# An antibody Fv against an archaeal uL30-like domain

An exposed leucine on a helix lay at the centre of this binding site, with a lysine about one turn before it and a glutamate one turn after. The target was the large ribosomal subunit protein uL30-like ferredoxin-like fold domain-containing protein of Candidatus Pacearchaeota.

Target sequence: MIAVIRIKGQVKVRRDFEDTLNRLRLKKKYSCIVIENPKKEELGMIEKVRDFVAFGEIDSETYKKLIEARGKFSKSKTHFRLHPPRKGIESKKHFGVGKGVLGNNGKEINKLIMRML

Starting Fv: VH: EVQLLESGGGLVQPGGSLRLSCAASGLTSDDDVYTWVRQAPGKGLEWVSGIIRVLGLTYYADSVKGRFTISRDNSKNTLYLQMNSLRAEDTAVYYCAKASFDNFAIDYWGQGTLVTVSS VL: DIQMTQSPSSLSASVGDRVTITCRSSQGINNDLAWYQQKPEKAPQSLIYAASNRHSGVPSRFSGSGSGTDFTLTISNLQPEDFATYYCQQAESLLLTFGGGTKVEIK

Structure prediction before any mutation:
Amino acid sequence: MIAVIRIKGQVKVRRDFEDTLNRLRLKKKYSCIVIENPKKEELGMIEKVRDFVAFGEIDSETYKKLIEARGKFSKSKTHFRLHPPRKGIESKKHFGVGKGVLGNNGKEINKLIMRML
Amino acid sequence: EVQLLESGGGLVQPGGSLRLSCAASGLTSDDDVYTWVRQAPGKGLEWVSGIIRVLGLTYYADSVKGRFTISRDNSKNTLYLQMNSLRAEDTAVYYCAKASFDNFAIDYWGQGTLVTVSS
Amino acid sequence: DIQMTQSPSSLSASVGDRVTITCRSSQGINNDLAWYQQKPEKAPQSLIYAASNRHSGVPSRFSGSGSGTDFTLTISNLQPEDFATYYCQQAESLLLTFGGGTKVEIK
Repeated sequence: MIAVIRIKGQVKVRRDFEDTLNRLRLKKKYSCIVIENPKKEELGMIEKVRDFVAFGEIDSETYKKLIEARGKFSKSKTHFRLHPPRKGIESKKHFGVGKGVLGNNGKEINKLIMRML
Repeated sequence: EVQLLESGGGLVQPGGSLRLSCAASGLTSDDDVYTWVRQAPGKGLEWVSGIIRVLGLTYYADSVKGRFTISRDNSKNTLYLQMNSLRAEDTAVYYCAKASFDNFAIDYWGQGTLVTVSS
Repeated sequence: DIQMTQSPSSLSASVGDRVTITCRSSQGINNDLAWYQQKPEKAPQSLIYAASNRHSGVPSRFSGSGSGTDFTLTISNLQPEDFATYYCQQAESLLLTFGGGTKVEIK
């Protein structure tokens, strides 16, 4: 089960990236999707926009808390609006560089989500 | 053109650990998807775990989640499967296999390595 | 997970026969289906990808068809070397799943 969070906003985003983000239902900054068994098309889209999102493996405990905190506005329980992360992030840096979160966070995505509830 | 060679199989006690290796040679790319597929004696094929190189993503079957870890050493072009907390039902021939990011159908298979979990 | 149901589980046929093996997925997988052949005590070999495309070196007597949820592998003019077990696999989603296999026995 993978979570994908849009980190970069809409300013000066090339159209093909914005189209791909829209197809993933990541239209706004800090939108989040959860995909239990990603299709190859979805993985291709995530790869294309990897510099605009944080992604990683979400565990069942974090997913339950995500639904409890944000699920009232998610009919499918697969799309959520998150708050800006407490204690901030570096939105232009990748995971592993300072407070960067772009790209694959692995299991650390769970801690990021908890900061955004 | 791609060759996959597994190693590291053997006999291990229940609760033990074993690390499988898969050396890949020939034409490889960042778009490669590497996977482990196992086959218990007299049984069918079961997907175990995979790694998507371009995303750095690892995925696991529910039967091995939390016990097995797939990894890759890019400098050695070698895939690993760390198997912990082994059970009798993990007894199988383990195949290393390769697909591509745009087609998850396997195009290359290794010859397999036998793992036996028995007291 | 996408469940793959393969039938029959086994069949017996004569050299020269036409045999058909079916595979059904629990949900739509477009044409993202692969077929593998496994001879006794050997590693599997790739036959078909994307439902109907033969891998290099696969004889033309092997053909795949279908889309969505229902797929078939057809072996025309069955040969002695076609004695093997055949597996389908969905290639649509990352959590790969295989059919249960079909053992083809030559009379």

None of these antibodies was made or assayed; all structures and binding effects were predicted. The prefixes H: and L: mark the binder's heavy and light chains, each numbered sequentially, and unprefixed residues belong to the target.

In the starting model, CDR-H2, CDR-H3 and CDR-L3 converged on that leucine, Leu43. The heavy chain also covered Glu47, Ile2 and Phe55, while the light chain followed the stretch from Asn37 to Lys40. Each mutant was compared with its parent, the best design at the time.

## H:G56R

H:G56R neither raised nor lowered predicted affinity, and was not kept. This CDR-H2 position hydrogen-bonded to Asn104 through its backbone, which arginine could also supply. Neighbouring H:Leu57 lost contact with Phe55 at no evident net cost.

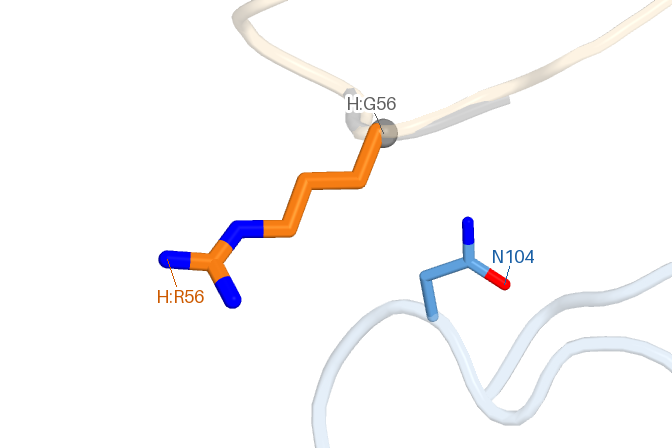
H:G56R beside Asn104, with the old side chain gray, the new one orange and the target blue. These views use one predicted model apiece and draw its polar contacts as dashes; the text goes by what most predictions agree on, which may be fewer bonds.

## L:L94Y

The computed verdict on L:L94Y was a large loss. In CDR-L3, the leucine had touched Leu43 and shared a main-chain hydrogen bond with Pro38. The mutant could not be placed reliably on the target, perhaps because tyrosine was too bulky here.

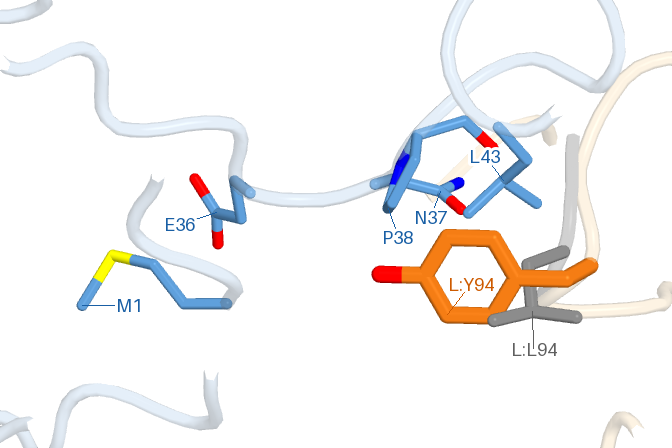
L:L94Y overlaid on the parent's pose, near Asn37, Pro38 and Leu43.

## H:L57V

Predicted binding after H:L57V was far weaker. This CDR-H2 leucine had rested against the strand residues Ile2 and Phe55. The shorter valine may have failed to reach that hydrophobic patch, although no dependable complex emerged to show it.

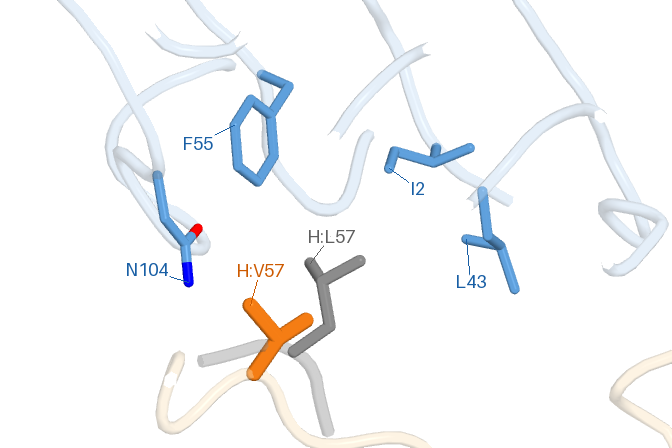
H:L57V overlaid on the parent's pose, near Ile2, Leu43 and Phe55.

## H:L55I + H:Y59W + H:D102R + L:A91M

Once H:L55I + H:Y59W + H:D102R + L:A91M was introduced, the Fv was predicted to bind far more loosely. Only H:Leu55 had been firmly engaged, touching Leu43, Glu47 and Phe55 and hydrogen-bonding to Asn104. Isoleucine may have fitted poorly, or the arginine may have repelled nearby Lys40, but the binding geometry was too uncertain to tell.

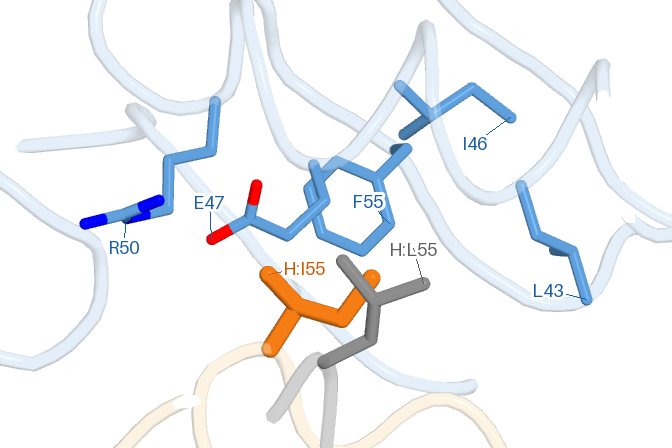
H:L55I among Leu43, Ile46, Glu47, Arg50 and Phe55.

## H:G56P + H:Y59E + H:F101R + L:D32N

After H:G56P + H:Y59E + H:F101R + L:D32N, much looser binding was expected, and the model found no settled orientation. The set removed the CDR-H3 ring covering Leu43, Gly44 and Glu47, neutralized the CDR-L1 salt-bridge partner of Lys40, and put proline where the backbone had bonded to Asn104. Any of these could have contributed.

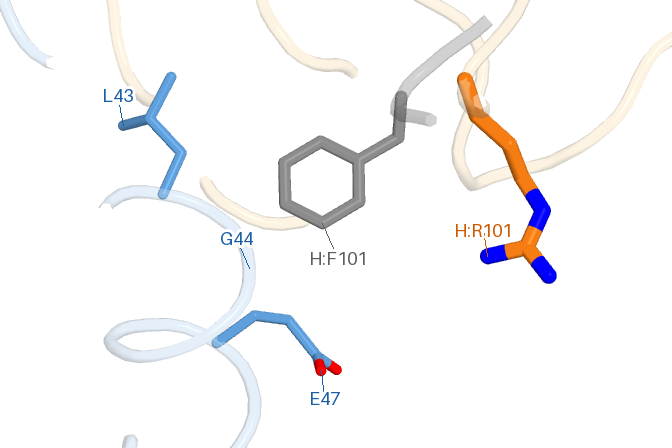
H:F101R overlaid on the parent's pose, near Leu43, Gly44 and Glu47.

## H:R53E + H:V54I + H:D102E + L:E92Y

With H:R53E + H:V54I + H:D102E + L:E92Y, the Fv was predicted to bind more avidly, and it became the parent. L:Tyr92 preserved the packing against Lys39 and the main-chain bond to Lys40 while removing a negative charge near Glu41. H:Ile54 still touched Glu47 but lacked valine's backbone bond to Arg50. H:Glu53 made no lasting contact, and H:Glu102 only grazed Lys40.

Elsewhere, L:Ser93 gained a hydrogen bond to Asn37, while H:Phe104 and L:Asp32 stopped packing against Lys40. Relief of charge repulsion was a plausible reason for the gain, but no substitution was tried alone.

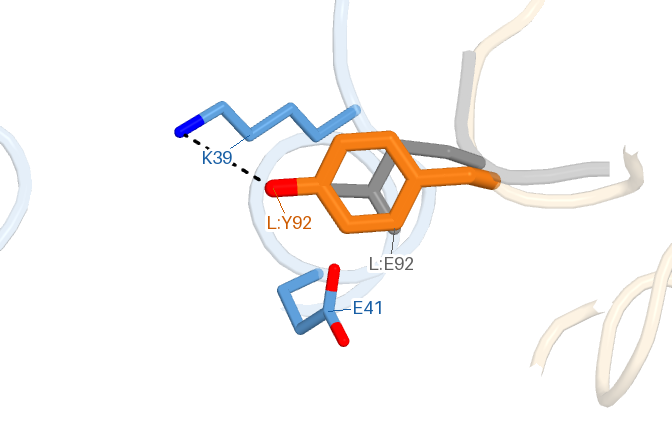
L:E92Y beside Lys39 and Glu41.

## H:F101Y

H:F101Y lowered predicted affinity relative to the new parent. Tyrosine hydrogen-bonded to the backbone of Leu43 and Gly44, and H:Phe104 regained Lys40, but the ring no longer lay against Glu47. The new bonds may not have repaid the lost packing and the cost of stripping water from a hydroxyl.

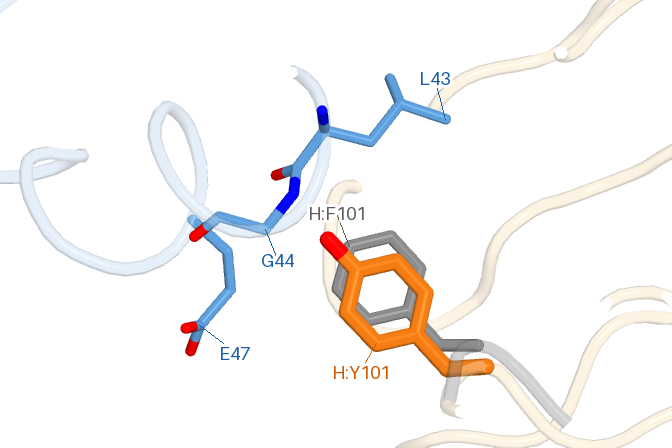
H:F101Y with Leu43, Gly44 and Glu47.

## H:S100Y + L:S93A + L:L94I + L:L95P

The computed verdict on H:S100Y + L:S93A + L:L94I + L:L95P was neutral, and the parent stayed. CDR-L3 gave up its hydrogen bonds to Asn37 and its contact with Leu43. In possible compensation, L:Ala93 met Lys39 and H:Tyr59 met Pro38. H:Tyr100, like the serine before it, found no steady partner.

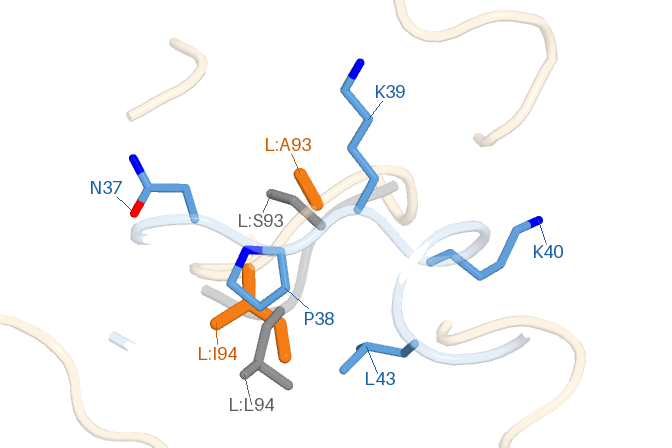
L:L94I + L:S93A along Asn37, Pro38, Lys39, Lys40 and Leu43.

## H:D31R

Predicted binding after H:D31R was far stronger, and the substitution was carried forward. The CDR-H1 aspartate had made no stable contact, whereas the longer, positively charged arginine formed a salt bridge with Glu47. H:Phe104 also returned to Lys40. The gain probably came from giving a countercharge to a glutamate otherwise covered by nonpolar binder residues.

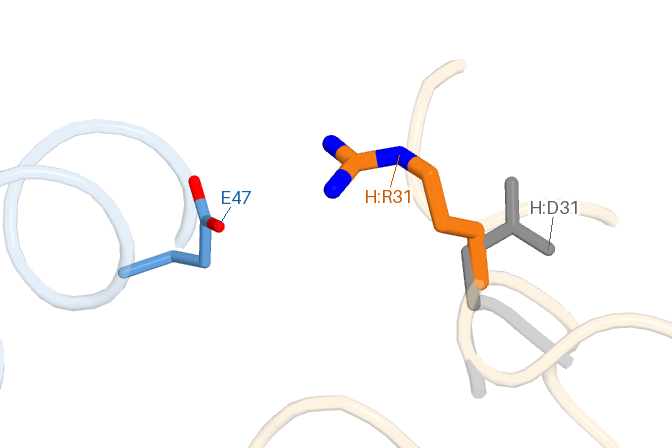
H:D31R with Glu47.

## H:L55I + H:L57H + L:L94V + L:L95N

Once H:L55I + H:L57H + L:L94V + L:L95N was in place, modelled binding became much looser. H:Ile55 kept Leu43 and Phe55 but lost Glu47, and neither it nor H:Gly56 bonded to Asn104. H:His57 left Phe55 for Met1, Ile2 and Glu57. CDR-L3 lost Leu43 and its hydrogen bonds to Asn37, although H:Tyr59 gained Pro38. With both loops disturbed, no single cause could be assigned.

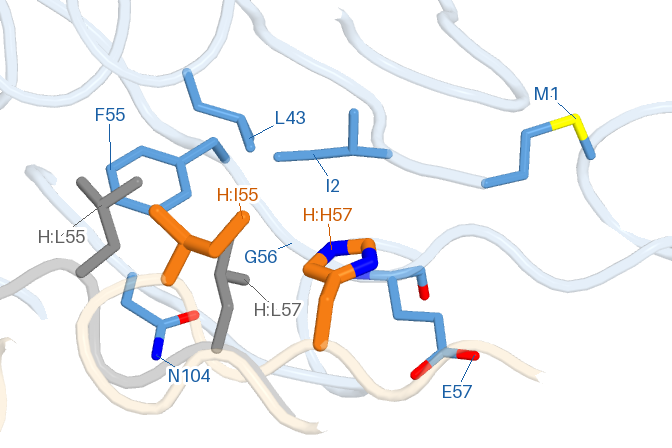
H:L55I + H:L57H near Met1, Ile2, Leu43, Phe55, Glu57 and Asn104.

## H:R31Y + H:L57V + H:F104T + L:L94V

After H:R31Y + H:L57V + H:F104T + L:L94V, the Fv was expected to bind far more loosely, with no trustworthy placement. The set removed the countercharge for Glu47 and shrank side chains that had covered Phe55, Lys40, Leu43 and Pro38. H:L57V had already been damaging alone, so the others' shares remained unknown.

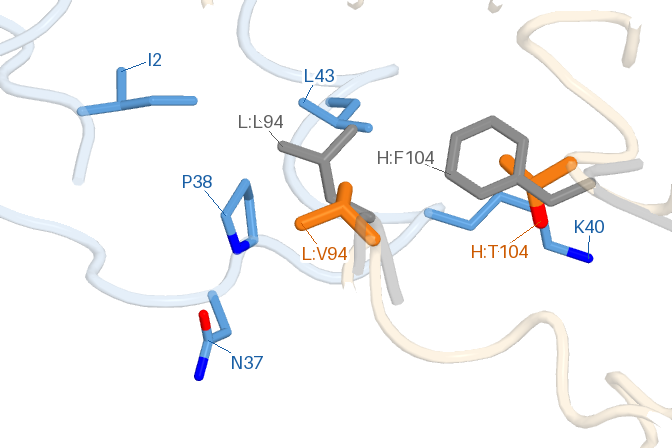
L:L94V + H:F104T near Pro38, Lys40 and Leu43.

## H:R31Y + H:L57V + H:F101P + L:L94P

With H:R31Y + H:L57V + H:F101P + L:L94P, predicted binding was far less avid and the complex ill defined. Again the salt-bridging arginine was removed and the leucine on Phe55 shortened. The prolines also eliminated the ring over Gly44 and the backbone amide hydrogen that presumably bonded to Pro38.

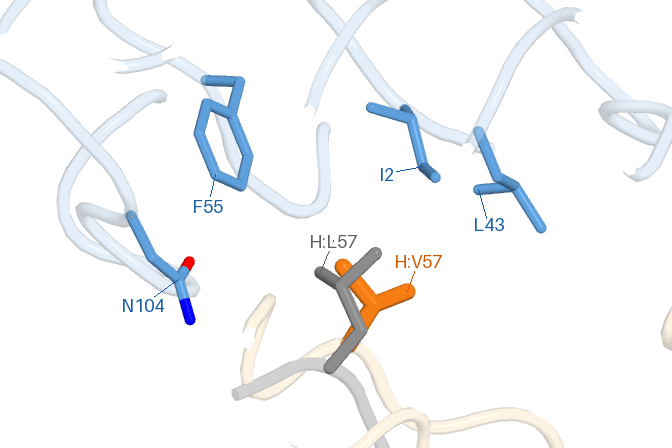
H:L57V with Ile2, Leu43, Phe55 and Asn104.

## H:I52M + H:I54L + H:L55I + H:F101S

H:I52M + H:I54L + H:L55I + H:F101S sharply lowered predicted affinity and left no credible binding mode. The CDR-H2 substitutions preserved hydrophobicity but reshaped the surface facing Leu43, Glu47, Arg50 and Phe55. Their effect could not be separated from that of exchanging the helix-covering phenylalanine for a small, polar serine.

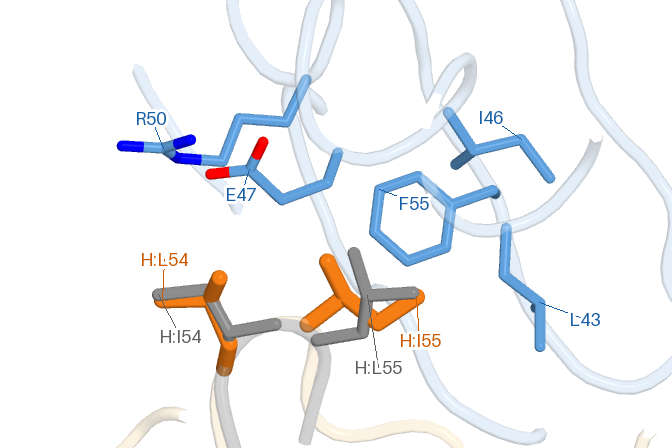
H:L55I + H:I54L near Leu43, Glu47, Arg50 and Phe55.

## L:L95P

The computed verdict on L:L95P alone was a gain, and this mutant became the parent. Leucine had packed against Asn37 and bonded to it through the backbone, whereas proline only brushed it. L:Ser93 and L:Leu94 also lost their bonds to Asn37, and L:Leu94 left Leu43. New packing joined H:Tyr59 to Pro38 and L:Ser93 to Lys39. These exchanges did not clearly explain the gain; proline may have stiffened CDR-L3 in a useful shape.

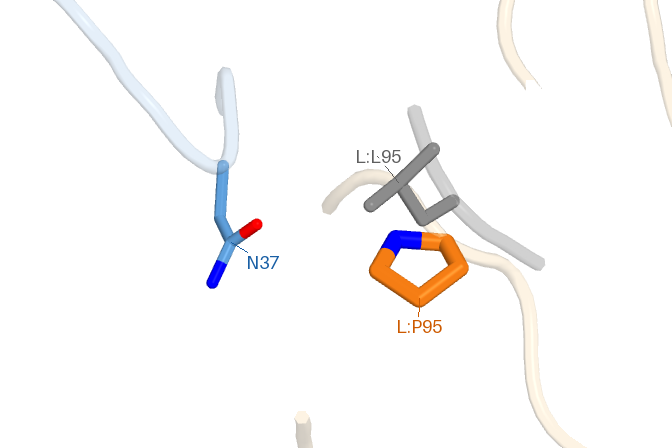
L:L95P beside Asn37.

## H:N103D

Predicted binding after H:N103D was about the same, and the parent was retained. Both side chains merely skimmed Lys40 from CDR-H3, and the added negative charge formed no salt bridge.

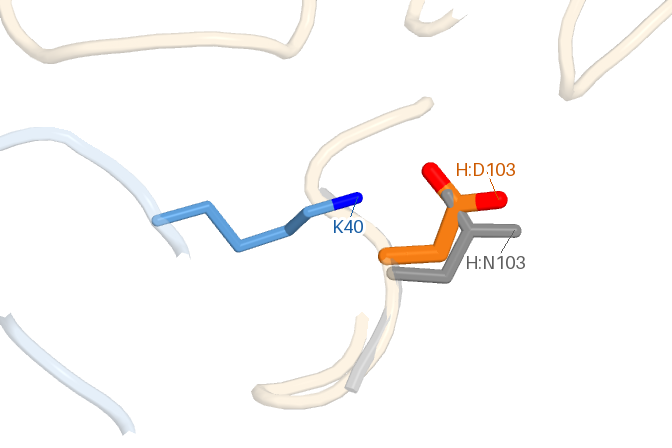
H:N103D beside Lys40.

## H:D32Y

Once H:D32Y was introduced, the modelled Fv bound much as before, so it was not kept. Neither residue engaged the target steadily, which probably explained the tolerance of this CDR-H1 position.

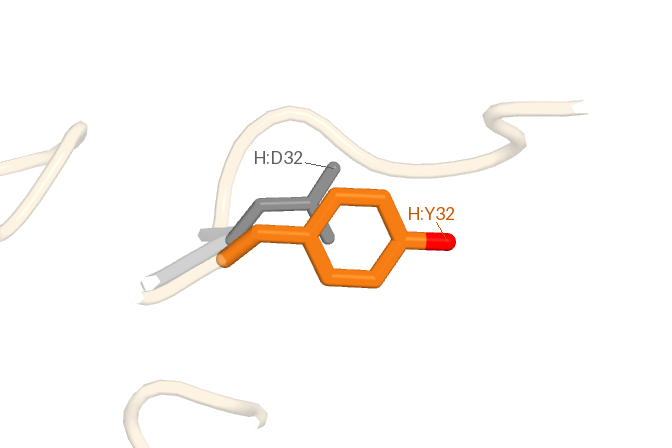
H:D32Y, with no target residue close enough to draw.

## L:L94Y alongside L:Pro95

After L:L94Y in the current parent, looser binding was expected, although the penalty was milder than in the starting Fv. Tyrosine reached Leu43 but surrendered both the packing and the main-chain bond with Pro38. Both results suggested that the large ring fitted poorly beside this target loop.

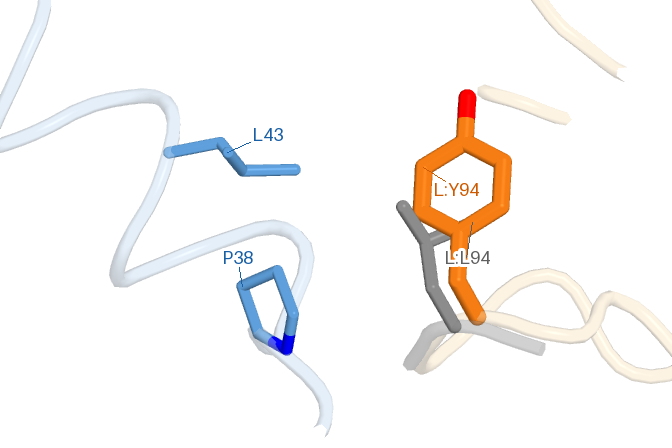
L:L94Y with Pro38 and Leu43.

## The resulting design

The best design carried H:D31R + H:R53E + H:V54I + H:D102E + L:E92Y + L:L95P. It was predicted to bind far better than the starting Fv, through a well-defined interface.

Final Fv: VH: EVQLLESGGGLVQPGGSLRLSCAASGLTSDRDVYTWVRQAPGKGLEWVSGIIEILGLTYYADSVKGRFTISRDNSKNTLYLQMNSLRAEDTAVYYCAKASFENFAIDYWGQGTLVTVSS VL: DIQMTQSPSSLSASVGDRVTITCRSSQGINNDLAWYQQKPEKAPQSLIYAASNRHSGVPSRFSGSGSGTDFTLTISNLQPEDFATYYCQQAYSLPLTFGGGTKVEIK

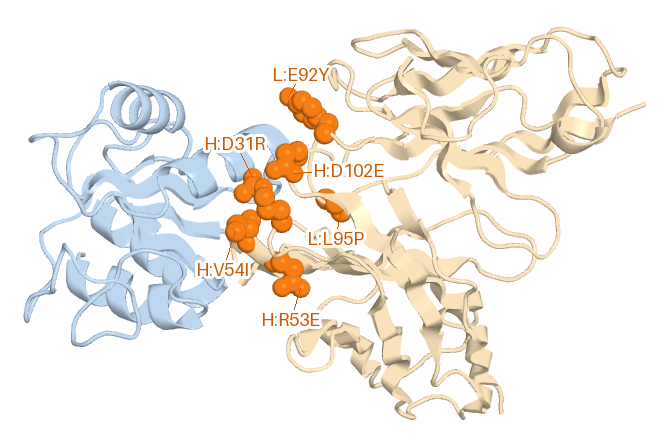
The final complex, with the target pale blue, the binder pale orange and side chains that differ from the start as orange spheres.

## What the target wanted

The predictions favored a hydrophobic cover for the helix and adjacent strands: H:Ile52, H:Leu55, H:Phe101 and H:Phe104 around Leu43, H:Ile54 against Glu47 and Arg50, and H:Leu57 on Ile2 and Phe55. Complementary charges flanked it, with L:Asp32 at Lys40 and H:Arg31, the clearest single gain, at Glu47.

Along the target's loops, the models favored backbone bonds from H:Leu55 and H:Gly56 to Asn104 and from L:Leu94 to Pro38, with proline following that leucine. Uncharged L:Tyr92 lay against Lys39, while H:Tyr59 covered Pro38 and hydrogen-bonded to Asn37 and the Glu36 backbone.

The predictions disfavored shortening H:Leu57 to valine, adding a hydroxyl to H:Phe101 and enlarging L:Leu94 to tyrosine. Every mutant containing H:L55I also fared poorly, although that substitution was never isolated.